# Reading a nanobody's interface with an RNA 2',3'-cyclic phosphodiesterase

The surface we looked at was largely made of β-strands, with aromatic rings lying among charged side chains and loops around the edges. It belonged to an RNA 2',3'-cyclic phosphodiesterase from Carboxydocella, and a 126-residue nanobody covered it, mainly with its CDR2 and CDR3 loops. Nothing here was measured: a model predicted every structure, and each change in binding reflects how it rated that variant's interface.

The target, possibly one domain of the enzyme: MRLFLGLWLPGQWRERLAGLEVPCPGVKWVEKENLHLTLRFLGEVDEKSLPSLQKHLASISLSPFTLQSSGPGAFPDRLAPRVLWWGVRGRTERDSQRLFQLKTEVDEALSRWGMAPEARGWRPHITLARVKEGARVYWPPQQNILLPPWPVTGFALIASTLTAQGPIYRNLCEFSLSGQEEKKG

The starting nanobody: QVQLVESGGGLVQAGGSLRLSCAASGRTISDYDIGWFRQAQGKEREFVATINGFFGSTYYTNSVKGRFTISRDDATNTVYLQMNSLKPEDTAIYYCAAKLVTSDEPSTDEKDYDYWGQGTQVTVSS

A model of the two together, with the target as the first chain:
């Protein structure tokens, strides 16, 4: 099974980001129901390994946190982009620390399960579109969009199946973050 | 044009460790998927590990998951492959390769890679 770990968007985030789509030749927009923030790609995972994987991921203990928009982006640049994306960061510095701590704890749980951690330099983002070489694209959007605070109370293990019409994602399970808050220092 | 030079190969006993380096020049590694591929004598070249230079996503072939770690250092424009718990079947010439980033998932297909180093030999004795 092809698996990844991610965060599904709240409804208003999903609706507003999907609403940025401008149909253009050579631009393949991610379907609204597929929009997510990737924590980790797992690749092909043997179905027999799923109970062990889930057990290690369930051991993660981290307080909930809140995300906010950091705005539109493009790679390699806005003049000739290949990837259109939307940036995400913590609402506060503490929330940003918790976001990156979640990534670290995911990688450590996967390491105990038997998968090497990812390198430093993870960039939290939501991929919106992939652009063929030479395609003309109108990016970033002209209007500012307002995105509400995004409370994160858990993360998901997601199966990906490629079809002729693009990927189909299926939730295998969700992992709740604990409700215990840290003292603010 | 990005140019790639591998180093860090050598002879090691089974169970040992090596770290390979892929030093890039001419362009920043942050614009590329950087992959490691290997070719054992008499075999086809195969994918080992890759890292997306911009988004940081990684993939590993199943036989090296949990033993090998790909990483990068933007300050030195270098990608590393830390190889632990080495086995005789890891013996091969290891190649570093680059392709321009076109997705947030790095490519595992060697045909997508345009720029190649000359390779470094890794030999694991029993």
């Amino acid at each position: 099974m092809r698996l990844f770990l991610g965060l599904w968007l709240p409804g208003q985030w999903r609706e507003r980001l999907a609403g940025l789509e401008v149909p253009c030749p050579g631009v393949k927009w991610v379907e609204k129901e597929n929009l997510h923030l990737t924590l980790r790609f797992l690749g092909e995972v043997d179905e027999k390994s799923l109970p062990s994987l889930q057990k290690h991921l369930a051991s993660i203990s981290l307080s909930p946190f809140t995300l906010q928009s950091s705005g539109p982006g493009a790679f390699p640049d806005r003049l000739a982009p290949r990837v259109l994306w939307w940036g995400v960061r913590g609402r506060t510095e503490r929330d940003s620390q918790r976001l990156f701590q979640l990534k670290t704890e995911v990688d450590e749980a996967l390491s105990r399960w038997g998968m090497a951690p990812e390198a430093r330099g993870w960039r939290p983002h939501i991929t919106l579109a992939r652009v063929k070489e030479g395609a003309r694209v109108y990016w970033p959007p002209q209007q500012n969009i307002l995105l509400p605070p995004w409370p994160v109370t858990g993360f998901a293990l997601i199966a990906s199946t490629l079809t002729a019409q693009g990927p189909i994602y299926r939730n295998l399970c969700e992992f709740s973050l604990s409700g215990q808050e840290e003292k603010k220092g | 044009q990005v140019q790639l030079v591998e180093s860090g190969g050598g002879l090691v006993q089974a169970g040992g460790s090596l770290r390979l380096s892929c030093a890039a020049s001419g362009r920043t590694i942050s614009d590329y998927d950087i992959g490691w591929f290997r070719q054992a004598q008499g075999k086809e070249r195969e994918f080992v590990a890759t890292i997306n230079g911009f988004f940081g996503s990684t993939y590993y072939t199943n036989s090296v998951k949990g033993r090998f770690t790909i990483s990068r250092d933007d300050a030195t424009n270098t990608v590393y492959l830390q190889m632990n718990s080495l086995k005789p079947e890891d013996t091969a010439i290891y190649y570093c390769a680059a392709k321009l980033v076109t997705s947030d998932e790095p490519s595992t297909d060697e045909k997508d890679y345009d720029y190649w180093g000359q390779g470094t030999q890794v030999t694991v004795s029993s």

Numbering ran sequentially along each chain, with no antibody scheme. Each mutant was built on the best design so far, the template, and compared with it.

## 1. p.Thr102Asn

We began in CDR3, where Thr102 only grazed the target's Arg82 and Val83. With asparagine there, the nanobody was predicted to bind more tightly. Asn102 packed against the target's Arg82, as did the binder's Leu100, and the binder's Val101 gained a backbone hydrogen bond to that arginine. Removing threonine's branch near the backbone may have let the loop settle closer. This mutant became the template.

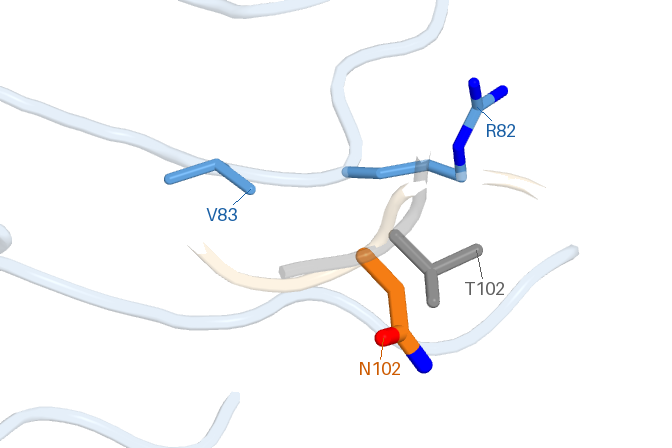
The site of p.Thr102Asn, with the old side chain in gray, the new one in orange and the target's Arg82 and Val83 in blue. Here and below, any dashes link polar atoms that lie close in one sampled model; the description keeps to bonds found in a majority of the models.

## 2. p.Val101Pro

Next door, Val101 rested on the target's Phe75 and made that backbone hydrogen bond to Arg82. The proline mutant was a far poorer predicted binder, and the model could not place it reliably. Proline has no amide hydrogen to donate and restricts the backbone, either of which could have disturbed this stretch of CDR3.

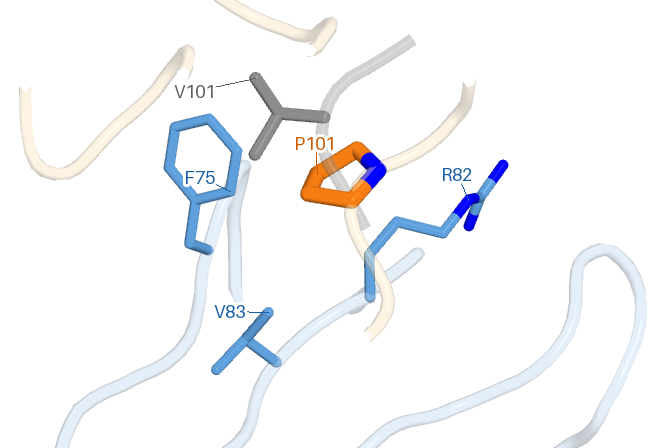
Close-up of p.Val101Pro with the target's Phe75, Arg82 and Val83.

## 3. p.Glu105Asp

Further along CDR3, Glu105 formed a salt bridge with the target's Arg2 and lay against Phe41. Shortening it by one methylene gave a mutant predicted to bind much more weakly. Asp105 kept both interactions, although the binder's Phe54 lost a backbone hydrogen bond to the target's Arg123. Reaching with a shorter arm may have strained the pose, but the contacts hardly explained so large a drop.

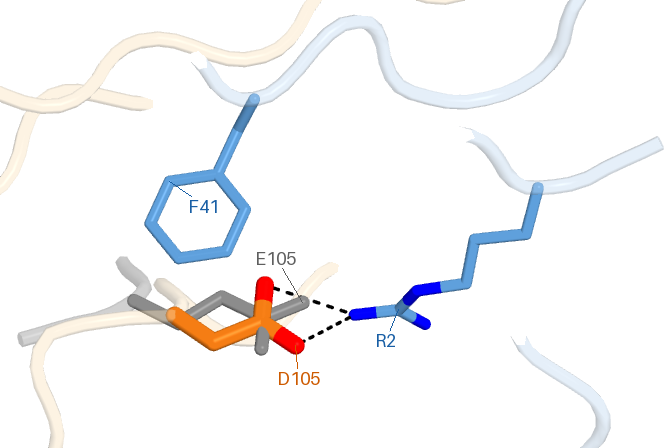
The target's Arg2 and Phe41 beside p.Glu105Asp.

## 4. p.Asp31Glu

In CDR1, Asp31 sat at the margin of the target's Phe75 and Arg82. Lengthening it to glutamate left predicted binding essentially unchanged. Glu31 made a backbone hydrogen bond to Arg82, but an extra bond at the rim, where water competes, may be worth little. The template kept aspartate.

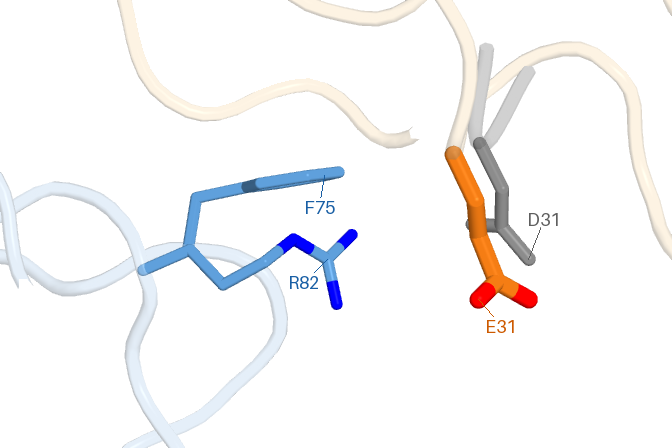
A view of p.Asp31Glu near the target's Phe75 and Arg82.

## 5. p.Gly56His

Gly56, in CDR2, had only a glancing contact with the target's Glu118. Histidine made neither a better nor a poorer predicted binder. It skimmed the target's Glu118, Arg120 and Gly121, while the binder's Tyr59 picked up packing on the target's Arg2. There seemed to be room for a ring but little for it to grip, and glycine stayed.

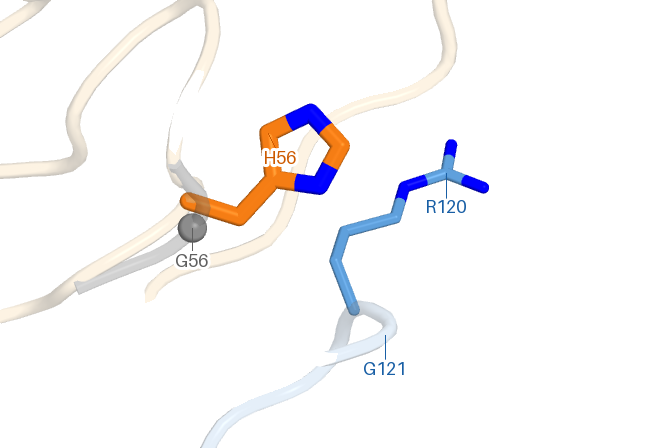
The mutation p.Gly56His alongside the target's Arg120 and Gly121.

## 6. p.Ser103Asp

Back in CDR3, Ser103 hydrogen-bonded to the target's Arg130 and packed against it. The aspartate mutant was predicted to bind more weakly, even though Asp103 kept the packing and formed a salt bridge in place of the hydrogen bond. The binder's Asp104 already paired with that arginine, so another carboxylate perhaps added more bulk and repulsion than attraction.

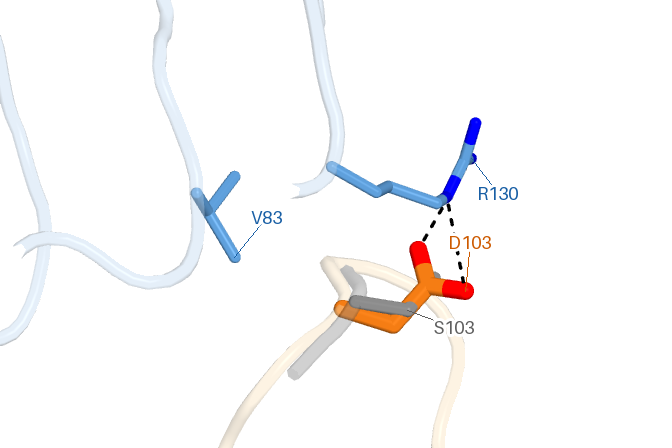
Close-up of p.Ser103Asp with the target's Val83 and Arg130.

## 7. p.Thr58Ala

Thr58 of CDR2 was linked to the target's Glu118 by a backbone hydrogen bond. Trimming it to alanine produced a poorer predicted binder. The bond survived, but elsewhere the binder's Phe54 gained packing on the target's Trp85, and the binder's Asp104 lost packing on the target's His125. Threonine's branched side chain favors an extended backbone, so it may have helped to hold CDR2 in shape.

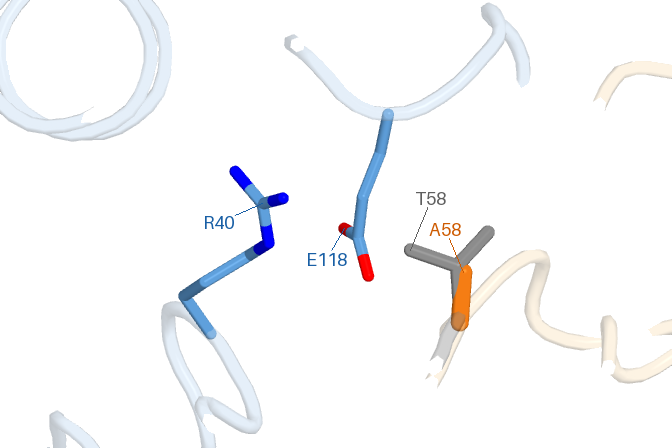
The target's Arg40 and Glu118 around p.Thr58Ala.

## 8. p.Ser103Pro

We returned to Ser103, whose hydroxyl group suited the target's Arg130. With proline, the nanobody was predicted to bind far more weakly, and no dependable pose emerged. The mutation removed the hydroxyl and constrained the backbone together, so we could not tell which mattered more.

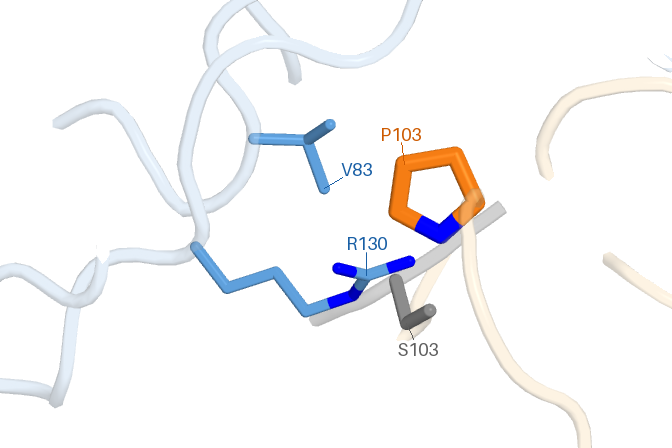
The p.Ser103Pro mutant laid onto the template's pose, near the target's Val83 and Arg130.

## 9. p.Val101Ile

Here the binder's Val101, lying on the target's Phe75 and bonded through the backbone to Arg82, gained one carbon. The mutant was predicted to bind about as tightly as the template. Ile101 preserved both interactions, suggesting that either branched hydrophobic residue could do the job. Valine was retained.

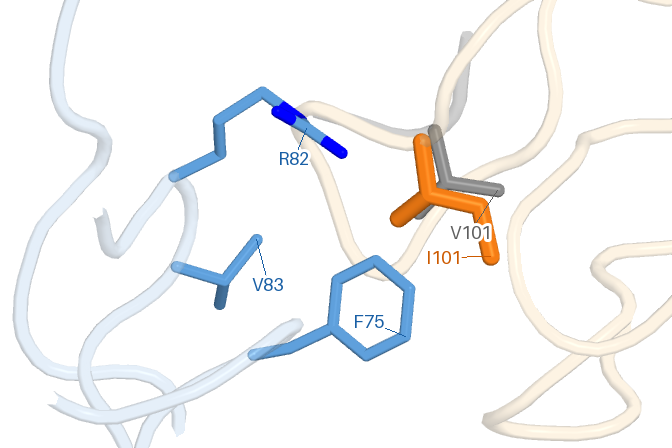
A view of p.Val101Ile with the target's Phe75, Arg82 and Val83.

## 10. p.Phe55Ile

Phe55, in CDR2, packed against the target's Val83, Trp85 and His125. Swapping its ring for isoleucine yielded a better predicted binder. Ile55 packed only on His125, while the neighboring Phe54 of the binder moved onto Val83 and Trp85, and the binder's Asp31 met the target's Pro76. The framework gave up contacts with the target's Leu42, Gly114 and Ala116.

One reading is that the adjacent phenylalanines had competed for the same patch, and a smaller neighbor let one ring sit properly. This mutant, which also carried Asn102, became the template.

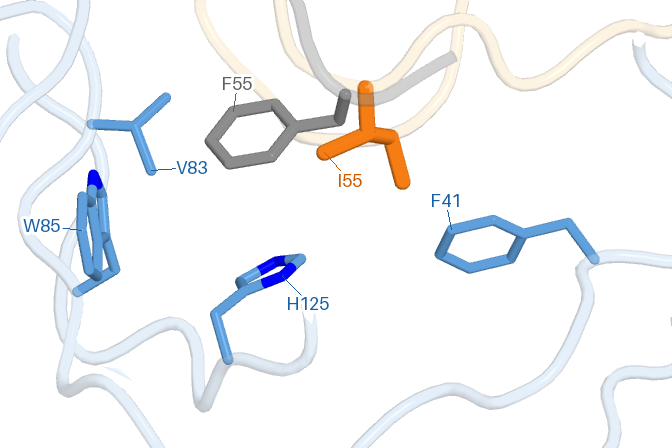
The site of p.Phe55Ile among the target's Phe41, Val83, Trp85 and His125.

## 11. p.Glu105Asp

On this template, the binder's Glu105 still paired with the target's Arg2 and rested on Phe41. Aspartate again made a much poorer predicted binder, and again kept both interactions. The binder's Tyr59 gained a hydrogen bond to Arg2, while its Asp31 lost the target's Pro76. The cause remained unclear, but the repeat suggested that length mattered as well as charge.

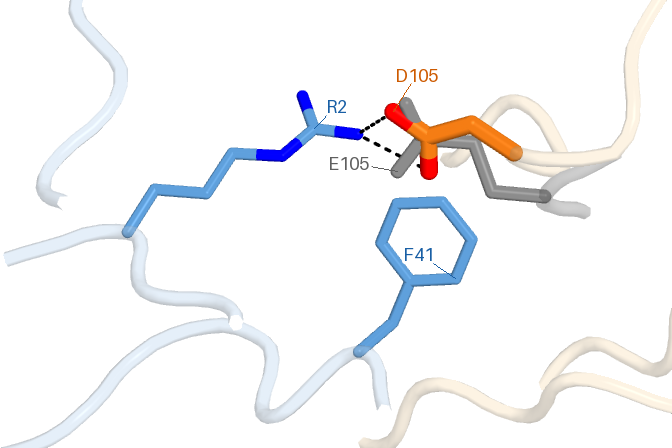
Close-up of p.Glu105Asp with the target's Arg2 and Phe41.

## 12. p.Val101Pro

The binder's Val101 had likewise kept its packing on the target's Phe75 and its backbone bond to Arg82. Once more, the proline mutant was predicted to bind far more weakly and had no trustworthy pose. Since isoleucine had been tolerated, proline's unusual backbone was the likeliest cause.

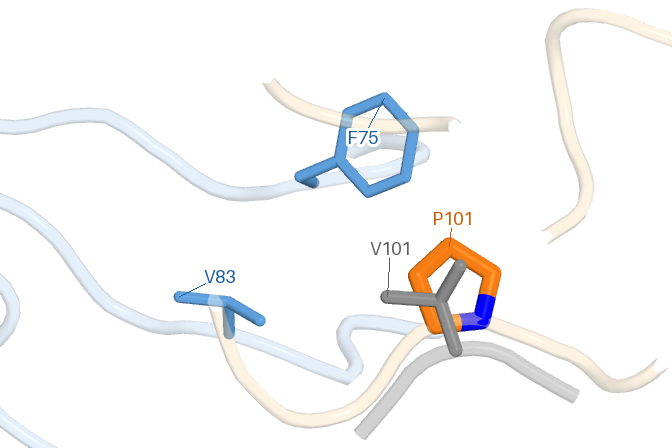
The target's Phe75 and Val83 next to p.Val101Pro.

## 13. p.Thr58Ile

This mutation replaced the binder's Thr58, backbone-bonded to the target's Glu118, with another β-branched residue. Predicted binding stayed about level. Ile58 kept the bond and added packing on Glu118. Set beside the alanine result, this suggested that the branched shape mattered more than the hydroxyl. Threonine stayed in the template.

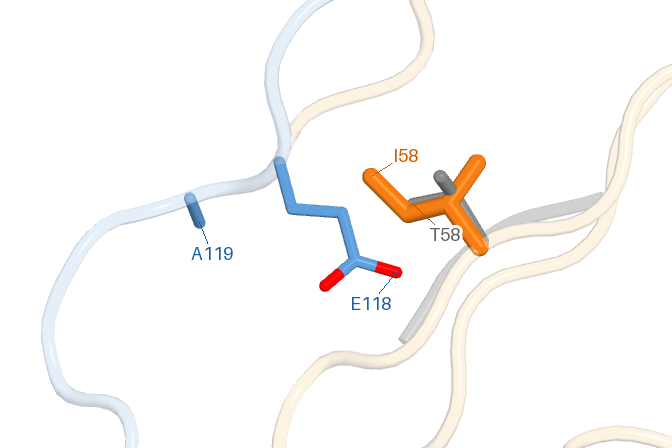
A view of p.Thr58Ile beside the target's Glu118 and Ala119.

## 14. p.Gly53Ser

Gly53, just before Phe54 in CDR2, lightly brushed the target's Phe75. Adding even serine's small side chain gave a far poorer predicted binder. Ser53 still only brushed Phe75; the binder's Leu100 gained packing on the target's Arg82, and its Asp31 lost the target's Pro76. Those shifts explained little, but the loop may have needed backbone angles that glycine adopts most easily.

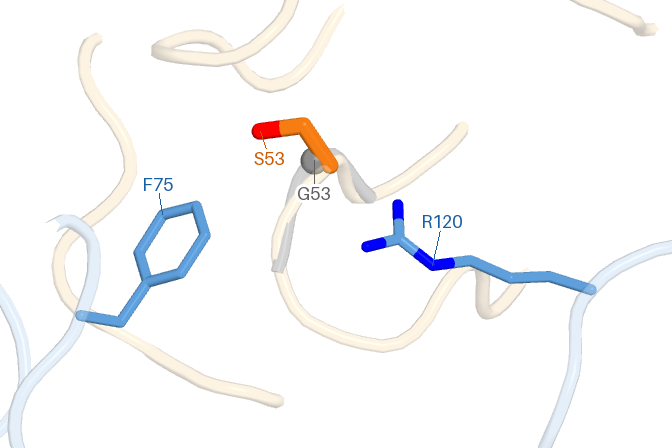
The mutation p.Gly53Ser with the target's Phe75 and Arg120.

## 15. p.Gly53Asp

The same binder glycine, at the fringe of the target's Phe75, was then changed to aspartate. This mutant was predicted to bind much more weakly, and its position on the target was uncertain. With neutral serine also costly, the trouble probably lay in having a side chain there, more than in charge.

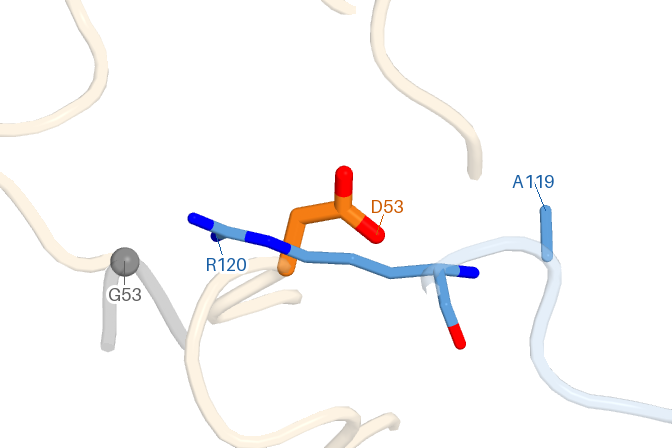
The p.Gly53Asp mutant laid onto the template's pose, near the target's Ala119 and Arg120.

## 16. p.Ser103Asn

Asparagine offered a neutral polar substitute for the binder's Ser103, which hydrogen-bonded to the target's Arg130. It made a far poorer predicted binder, with no convincing placement. Charge repulsion could not explain this one. Taken with aspartate and proline, it pointed to a site that suited serine's small size and hydroxyl.

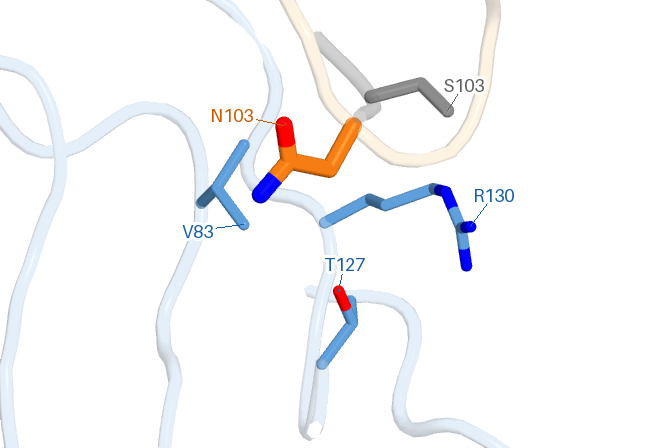
The p.Ser103Asn mutant laid onto the template's pose, with the target's Val83, Thr127 and Arg130.

## 17. p.Asp104Tyr

Asp104, in CDR3, packed on the target's Phe41 and His125, hydrogen-bonded to His125 and Thr127, and formed a salt bridge with Arg130. With tyrosine, the nanobody was predicted to bind far more weakly, and the model found no pose it could support. A large neutral ring could not supply the salt bridge and probably crowded a site that fitted a compact carboxylate.

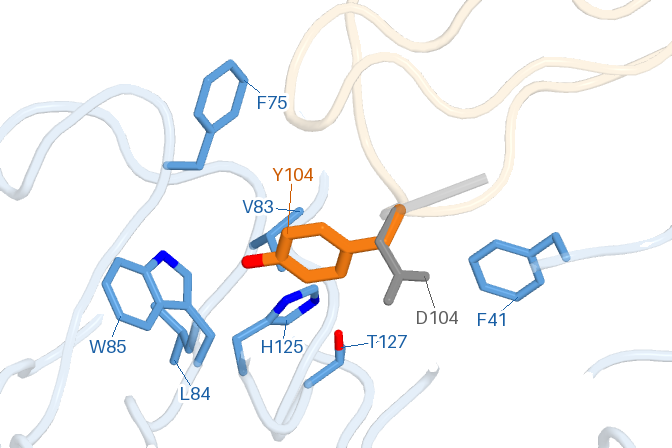
The p.Asp104Tyr mutant laid onto the template's pose, among the target's Phe41, Phe75, Trp85, His125 and Thr127.

## 18. p.Thr58Trp

Tryptophan brought a large ring system to the binder's Thr58, the backbone partner of the target's Glu118. The result was a much poorer predicted binder. Trp58 spread over the target's Arg40, Met115, Ala116 and Glu118, but the backbone hydrogen bond disappeared, as did the contact between the binder's Asp31 and the target's Pro76. Its bulk probably pushed CDR2 out of register, at a cost the added packing did not repay.

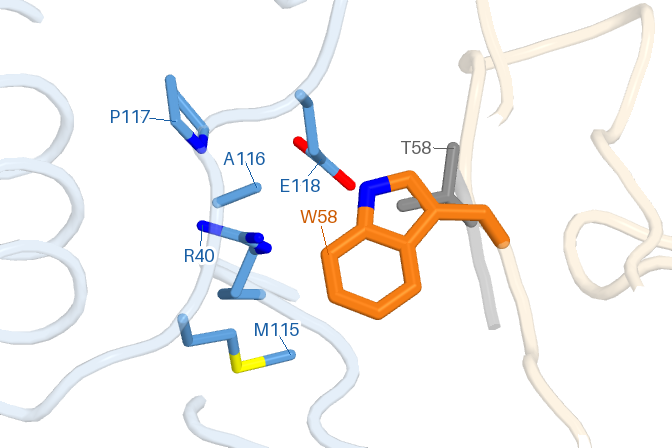
Close-up of p.Thr58Trp with the target's Arg40, Met115, Ala116, Pro117 and Glu118.

## The resulting design

The best design carried p.Phe55Ile and p.Thr102Asn. It was predicted to bind far more tightly than the starting nanobody, though confidence in its interface was only moderate.

Its sequence: QVQLVESGGGLVQAGGSLRLSCAASGRTISDYDIGWFRQAQGKEREFVATINGFIGSTYYTNSVKGRFTISRDDATNTVYLQMNSLKPEDTAIYYCAAKLVNSDEPSTDEKDYDYWGQGTQVTVSS

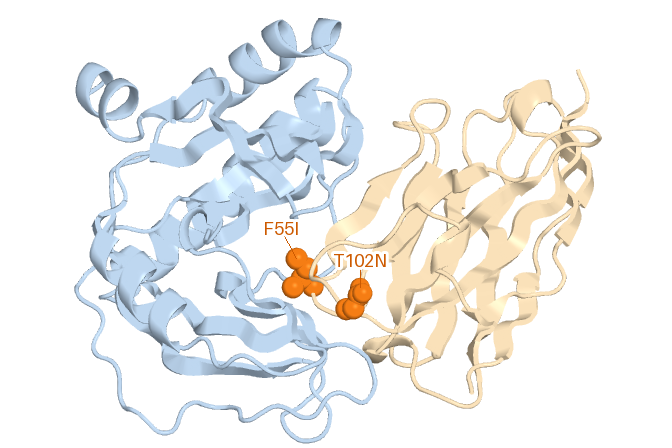
The whole final complex, with the target in pale blue, the binder in pale orange and the side chains that differ from the start as orange spheres.

## What this target asked of a binder

In CDR3, the predictions favored a precise polar fit: Ser103 against the target's Arg130, Asp104 among the target's His125, Thr127 and Arg130, and the full length of Glu105 reaching the target's Arg2. Just before these, they favored valine or isoleucine at binder position 101, lying on the target's Phe75 with a backbone bond to Arg82, and asparagine over threonine at 102.

In CDR2, they favored glycine at 53, isoleucine over phenylalanine at 55, and a medium, β-branched residue at 58 that kept the backbone bond to the target's Glu118. The binder's Phe54 covered the target's Phe75, Val83, Trp85 and His125, and its Ser57 and Tyr59 lay on the target's Phe41, though these binder residues were never varied. Binder positions 31 and 56 accepted the mutations tried, without predicted gain.

The predictions argued against proline at binder positions 101 and 103, enlarging Gly53 or Ser103, shortening Glu105, alanine at 58, and bulky rings at 58 or 104. Above all, they favored side chains of the size and shape that preserved the existing bonds over those that merely touched more of the target.